Engineer: The target is the uncharacterized Mycobacterium tuberculosis protein Rv2910c: MCAVLDRSMLSVAEISDRLEIQQLLVDYSSAIDQRRFDDLDRVFTPDAYIDYRALGGIDGRYPKIKQWLSQVLGNFPVYAHMLGNFSVRVDGDTASSRVICFNPMVFAGDRQQVLFCGLWYDDDFVRTPDGWRIIRRVETKCFQKMM

The starting design is a nanobody: QVQLVETGGGLVQPGGSLRLSCTASGFDFEIYNMNWVRQAPGKGLEWLSGIIPILGFTYYVDSVKGRFTISRDNAKNTLYLQMNSLQPDDTAVYFCARNKSGRPGILDGLAYWGQGTQVTVSS

Folding the sequences together gives this model.
């Protein structure tokens, strides 16, 4: 009797969902780091709620946050959003995740100053006809230091 | 229509203080960098201070650092400049201005300007 053994394996469908969600999170960082802000339309639902206030940003619906990102990131000529420690849960047509983001940002005014941010993204996802999308994102501060 | 309207200018004695306000309309105020710029009589434009829409991060030209404080109130769509320890060479028309895109301390990156408010520092 081997019913216990099936608990150790993810289904092909669950593996596919987890990989797609991880790629979606990477696609966010790629879009932001390349300043291709229109590519975020494939990451978020059109009415997603995003809260970036924990690290001194704003909150709002995706269209406002997209515009804010395109403006505020002009103050930092060089930056990166490196993601790690992906924790993903899939439940049918919804999912959630927590990832850490390491986010150094070089400040435009003084080329030797770098704002170092560490933060978590807590995300909720929905399956859409075009794939998985983020419907809700909340940022939590890990650390922040100007050097 | 993007509109920026400065108020709070006036005559003040040396060593005095003034607080300038800039009320914004026609755009989503909290998204953009905001700046103060001045023009002394017979002189060119001088960028003074900016505030970016993250962390309330602020920056200043050296000549006003420690005396002037920029701030913003997003709920009121209002930018402020608190000016302390005013001296006669602070006499100028003071403008608020919005960045086209984020780049601190660069006059040619400013797209929209108010009409200005006169500050006169004299005995």
């Amino acid at each position: 009797m081997c019913a216990v053994l099936d608990r150790s394996m993810l289904s092909v469908a669950e593996i596919s969902d987890r990989l797609e969600i991880q790629q979606l999170l990477v696609d966010y960082s790629s879009a932001i780091d390349q300043r291709r802000f229109d590519d975020l339309d494939r990451v978020f639902t059109p009415d997603a709620y995003i809260d970036y206030r924990a690290l001194g940003g704003i909150d709002g619906r995706y269209p406002k946050i997209k515009q804010w990102l395109s403006q505020v990131l002009g103050n930092f000529p060089v930056y990166a959003h490196m993601l790690g420690n992906f924790s993903v849960r899939v439940d049918g047509d919804t999912a959630s995740s927590r990832v850490i983001c390491f986010n150094p940002m070089v400040f435009a005014g003084d080329r030797q100053q770098v704002l170092f941010c560490g933060l978590w993204y807590d995300d909720d996802f929905v399956r859409t006809p075009d794939g998985w999308r983020i419907i809700r994102r909340v940022e939590t501060k890990c650390f922040q230091k100007m050097m | 229509q993007v509109q920026l309207v400065e108020t709070g200018g006036g005559l003040v004695q040396p060593g005095g203080s003034l607080r300038l306000s800039c009320t914004a309309s026609g755009f989503d105020f909290e998204i953009y960098n905001m700046n103060w710029v001045r023009q002394a009589p017979g002189k060119g434009l001088e960028w003074l201070s900016g505030i970016i829409p993250i962390l309330g991060f602020t920056y200043y030209v050296d000549s006003v650092k420690g005396r002037f404080t920029i701030s913003r109130d997003n709920a009121k769509n209002t930018l402020y400049l608190q000016m302390n320890s005013l001296q006669p060479d602070d006499t100028a028309v003071y403008f608020c201005a919005r960045n086209k895109s984020g780049r601190p301390g660069i006059l040619d990156g400013l797209a929209y300007w108010g009409q200005g408010t006169q500050v006169t520092v004299s005995s």

How does it sit?

Analyst: Numbering each chain sequentially, without an antibody scheme, CDR1 lies along a target helix. Its D28 and E30 form salt bridges with target K64, and I31 rests against target Q67, W68 and Q71. CDR2 covers a hydrophobic patch including target W68, V72, F76 and F107, while CDR3 reaches target N75. All structures and binding effects here are computed, and would need confirming by experiment.

Engineer: Is binding preserved in a mutant with Y32->S, I52->R and L55->Q?

Analyst: No, predicted binding is greatly reduced. In the starting design, Y32 contacts target Q67 and Q71, I52 meets target N75 and F76, and L55 meets target L55, G56 and Q144. The mutant cannot be placed reliably. Arginine may suit the hydrophobic patch poorly, but its effect isn't isolated.

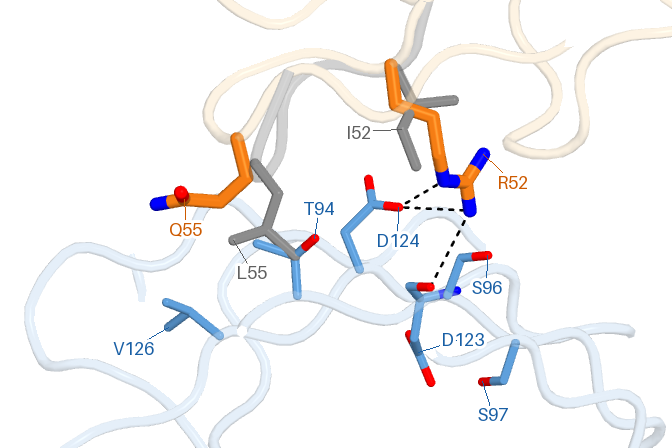
Binder I52->R and L55->Q, with the old binder overlaid on the new pose, showing old side chains in gray, new ones in orange and target residues, including T94, S96 and D123, in blue. The close-ups each come from a single predicted structure, whose polar contacts are dashed; the text counts only contacts that most of the models share.

Engineer: Imagine only Y32->F. How would affinity compare?

Analyst: Predicted affinity is roughly unchanged. Removing the hydroxyl costs the hydrogen bond to target Q67, but the ring still rests against target Q71, which gains a backbone hydrogen bond with binder K100. The hydroxyl seems dispensable. The starting design remains the parent sequence, the best so far on which each mutant is built.

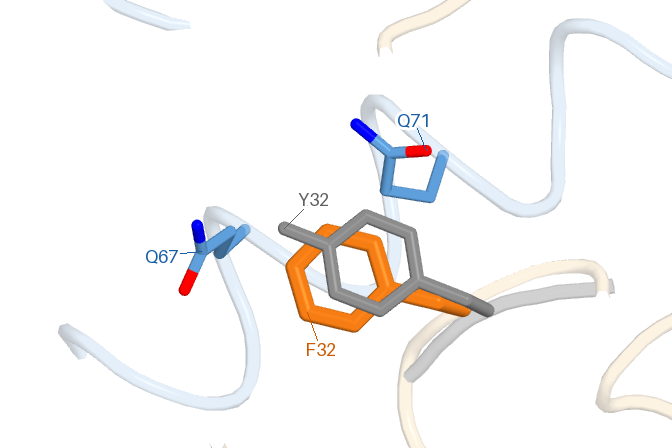
Binder Y32->F with target Q67 and Q71.

Engineer: If we introduce Y32->L, N33->Y and L55->E, should we expect improvement?

Analyst: No, expect a large decline. The substitutions remove the ring beside target Q71, replace a small hydrogen-bonding partner of target N75 with a bulky one, and put a charge near target L55. Without a trustworthy pose, the cause stays open.

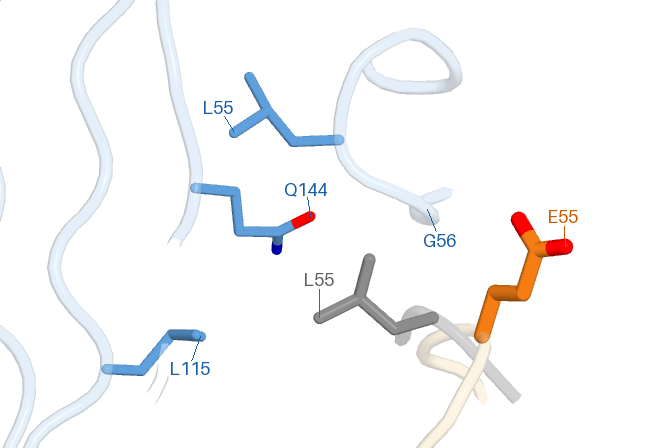
Binder L55->E with target L55, G56, L115 and Q144.

Engineer: After N33->D, R103->G and P104->V, how well does it bind?

Analyst: Better, by prediction, and this becomes the parent sequence. Binder D33 keeps the hydrogen bond to target N75. Where R103 grazed that asparagine and P104 leaned on it, G103 and V104 both make backbone hydrogen bonds to it. Replacing proline frees a backbone NH and glycine adds flexibility, which may help the loop settle, though no single substitution can take credit.

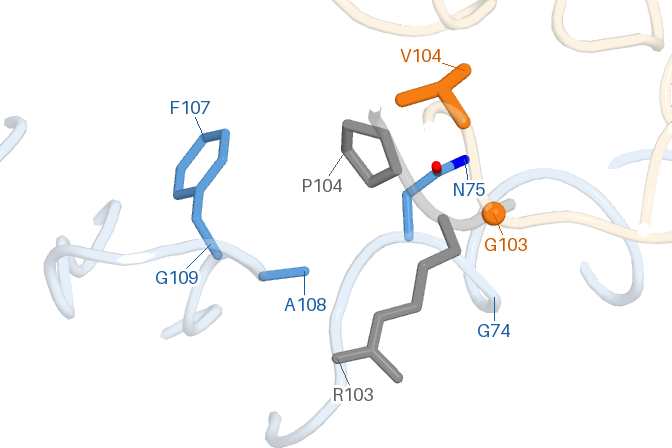
Binder R103->G and P104->V with target G74, N75, F107 and A108.

Engineer: Sort the mutant with L55->N, G102->N and V104->S: stronger, weaker or no change?

Analyst: Weaker, as modelled. Binder N55 keeps the backbone hydrogen bond with target G56 but loses leucine's packing, and S104 lets go of target N75. The salt bridge from D28 to target K64 and the hydrogen bond from Y32 to target Q67 also disappear. Added contacts, N102 with target Q71 and Y59 with target R111, apparently don't compensate.

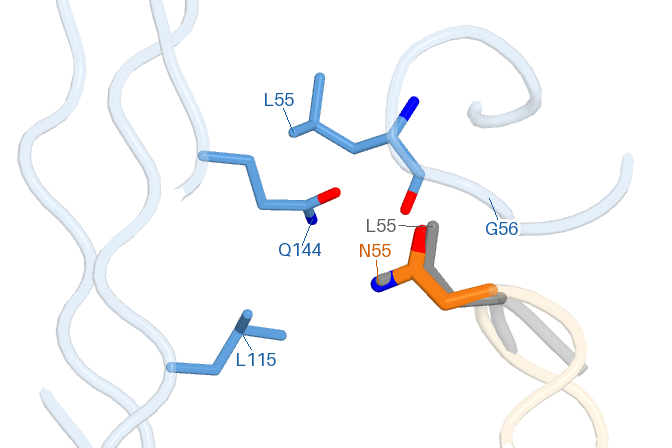
Binder L55->N with target L55, G56, L115 and Q144.

Engineer: Does binding hold up with Y32->F, S101->G and G103->R?

Analyst: It is predicted to hold and slightly improve, so this becomes the parent sequence. Binder F32 stays against target Q71 without bonding to target Q67, G101 only brushes Q71, as serine did, and R103 loses glycine's backbone hydrogen bond to target N75. These contacts don't explain the gain.

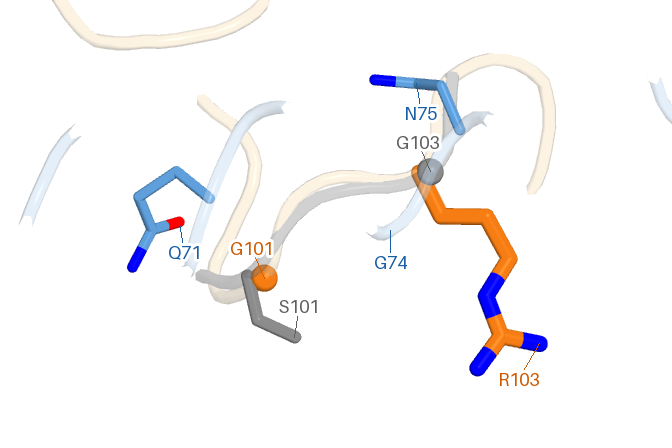
Binder G103->R and S101->G with target Q71, G74 and N75.

Engineer: Picture the parent sequence with I54->L, L55->N and R103->G. How does affinity compare?

Analyst: Computed affinity is comparable, so the parent sequence stays. Binder L54 lies against target G56 and F76, whereas isoleucine met W68, V72 and F76. Binder N55 keeps the backbone bond to target G56 and hydrogen-bonds to target Q144, perhaps offsetting lost packing. Binder position 103 remains peripheral.

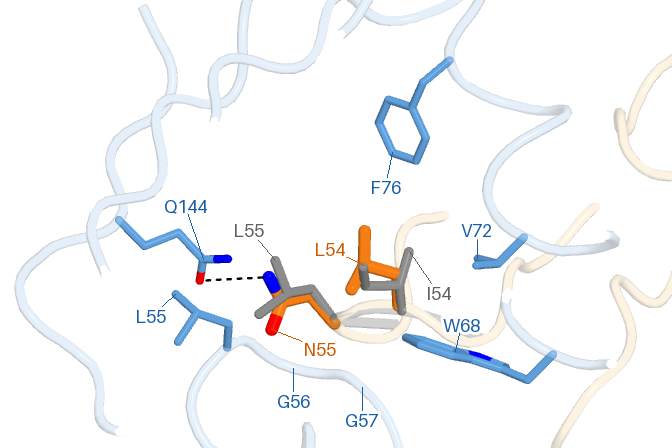
Binder I54->L and L55->N with target G56, W68, V72, F76 and Q144.

Engineer: Should we expect a gain from F32->Y, G101->S and V104->P?

Analyst: No, expect a decline. Binder Y32 regains its hydrogen bond to target Q67, and S101 still only skims target Q71. But P104 trades the backbone hydrogen bond to target N75 for simple packing, and I52 loses target F76. Proline's missing NH is a plausible cause, though not an isolated one.

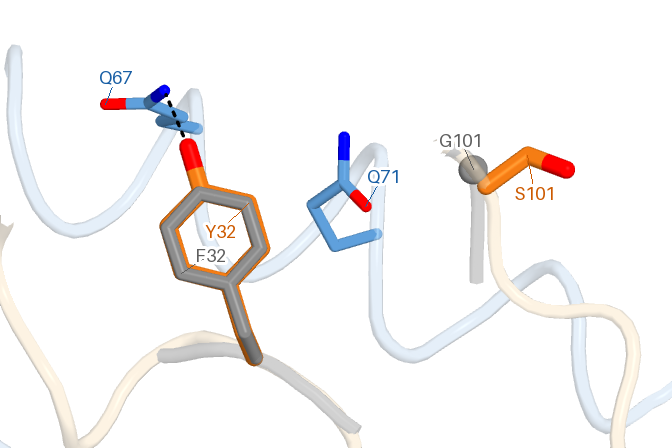
Binder F32->Y and G101->S with target Q67 and Q71.

Engineer: How well does it bind after G102->Q?

Analyst: About as well as before, by prediction, so it isn't kept. Glycine lightly touches target Q71, G74 and N75, and glutamine finds no lasting partner. The longer side chain seems to add little.

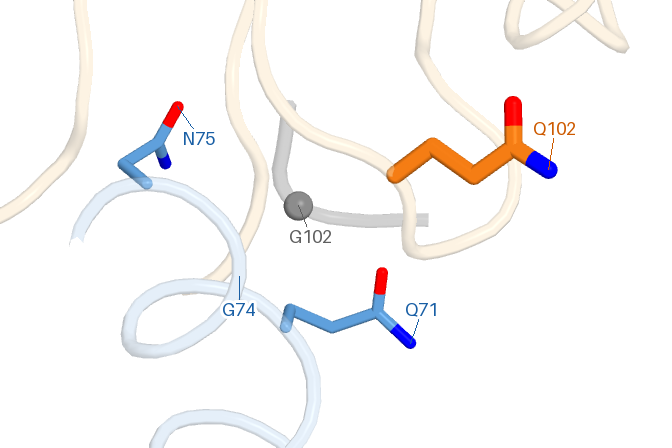
Binder G102->Q with target Q71, G74 and N75.

Engineer: Which bin for D28->Y, D33->L and G101->Q: stronger, weaker or unchanged?

Analyst: Far weaker in the prediction, with no dependable pose. Tyrosine cannot reproduce D28's salt bridge with target K64, leucine's side chain cannot hydrogen-bond to target N75, and glutamine adds bulk near target Q71. Any of these could contribute.

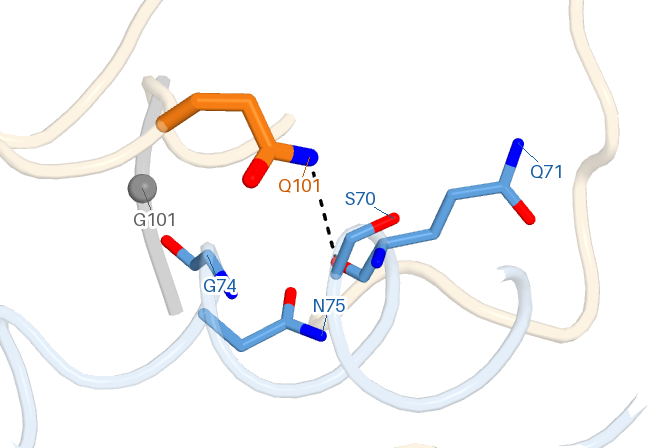
Binder G101->Q, with the old binder overlaid on the new pose, beside target S70, Q71, G74 and N75.

Engineer: Is binding preserved with I54->L, R103->G and D108->S?

Analyst: Yes, predicted binding is essentially preserved, and the parent sequence stands. Binder L54 keeps target W68 and F76 but loses V72, while binder D33 picks up contacts with target Q71. Binder position 103 stays marginal, and 108 has no stable contact either way.

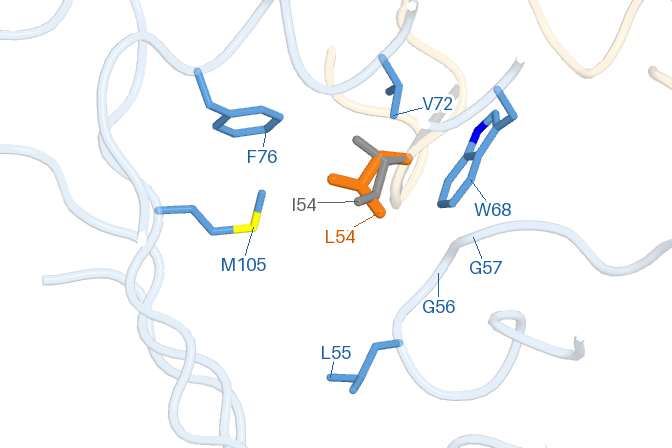
Binder I54->L with target W68, V72 and F76.

Engineer: Suppose the only difference is D33->N. How does affinity compare?

Analyst: Predicted affinity is slightly higher, making this the parent sequence. Both residues hydrogen-bond to target N75, and binder K100 gains a backbone hydrogen bond to target Q71. A neutral amide may be easier to bury here than a charge. This also suggests that the earlier gain accompanying N33->D came from CDR3.

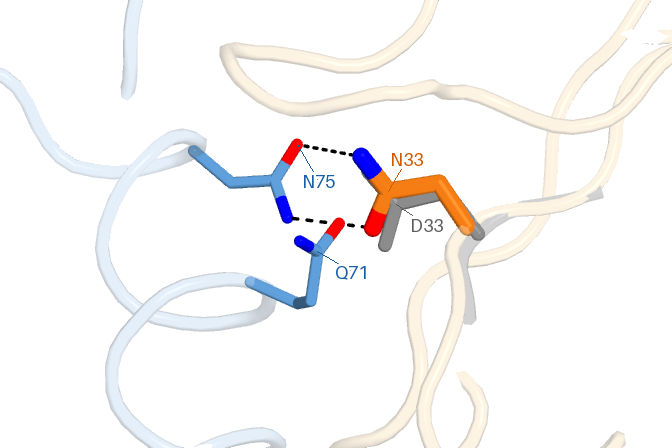
Binder D33->N with target Q71 and N75.

Engineer: Would I31->H, G101->Y and G102->Y be expected to improve it?

Analyst: No, expect a steep decline. Binder I31 nestles among target K64, Q67, W68 and Q71, and both glycines lie close to Q71. Three rings might crowd that helix, but the mutant's placement is too uncertain to tell.

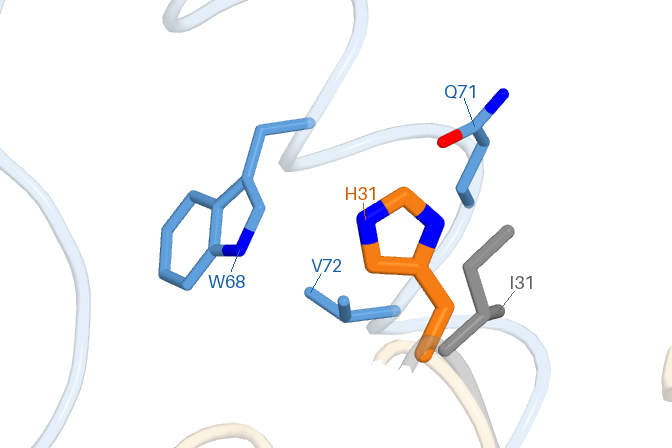
Binder I31->H, with the old binder overlaid on the new pose, beside target W68, Q71 and V72.

Engineer: After F32->Y, L55->E and F57->I, how well does it bind?

Analyst: It is expected to bind about as well, and isn't carried forward. Binder Y32 still meets target Q71, and E55 keeps the backbone bond with target G56. Binder I57 retains target F107 but loses L115 and M146, at little apparent net cost. So glutamate at 55, earlier part of a large decline, is tolerated in this combination.

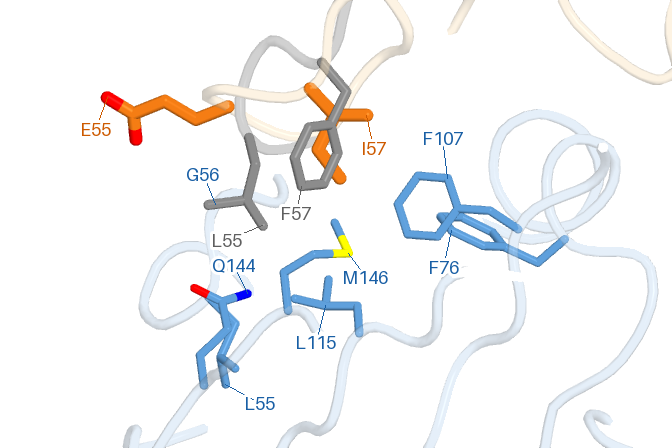
Binder L55->E and F57->I with target G56, F107, L115, Q144 and M146.

Engineer: Stronger, weaker or no change for P53->F, L55->K and K100->Q?

Analyst: Much weaker, as computed, and no convincing pose emerges. Binder P53 fits against target W68 and V72, with a backbone hydrogen bond to W68, while L55 and K100 make backbone bonds to target G56 and Q71 respectively. Phenylalanine might overfill proline's space or reshape CDR2, but the three effects can't be separated.

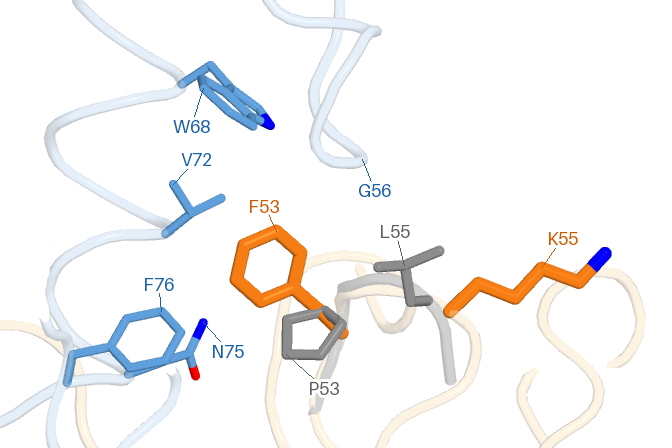
Binder P53->F and L55->K, with the old binder overlaid on the new pose, beside target G56, W68, V72 and F76.

Engineer: Which design comes out best overall?

Analyst: The parent sequence left by D33->N: QVQLVETGGGLVQPGGSLRLSCTASGFDFEIFNMNWVRQAPGKGLEWLSGIIPILGFTYYVDSVKGRFTISRDNAKNTLYLQMNSLQPDDTAVYFCARNKGGRVGILDGLAYWGQGTQVTVSS

It differs from the start by Y32->F, S101->G and P104->V, since positions 33 and 103 have reverted. It is predicted to bind far better than the start, and its interface is modelled with confidence.

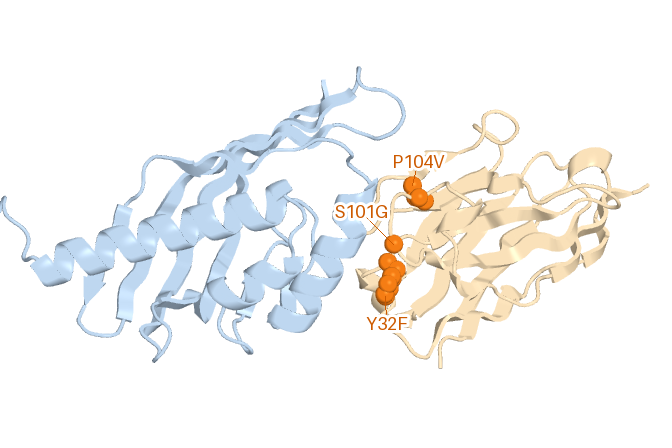
The final complex, with the target pale blue, the binder pale orange and side chains that differ from the start as orange spheres.

Engineer: What does this target want from a binder?

Analyst: In CDR1, the predictions favor acidic residues at 28 and 30 facing target K64, isoleucine at 31 against the helix, an aromatic ring at 32 over target Q71, and asparagine, narrowly over aspartate, at 33 for target N75.

In CDR2, they favor hydrophobic I52, P53 and I54 over target W68, V72 and F76, with F57 toward target F107. Binder position 55 makes a backbone bond to target G56 and accepts polar side chains in some combinations, though none beats the parent sequence with leucine. In CDR3, they favor backbone hydrogen bonds to target Q71 and N75, with valine rather than proline at 104.

They caution against bulky replacements at binder positions 31, 33, 53 and 101, a charge at 52, and losing the acid at 28 or the ring at 32, although each warning comes from a mutant with several substitutions.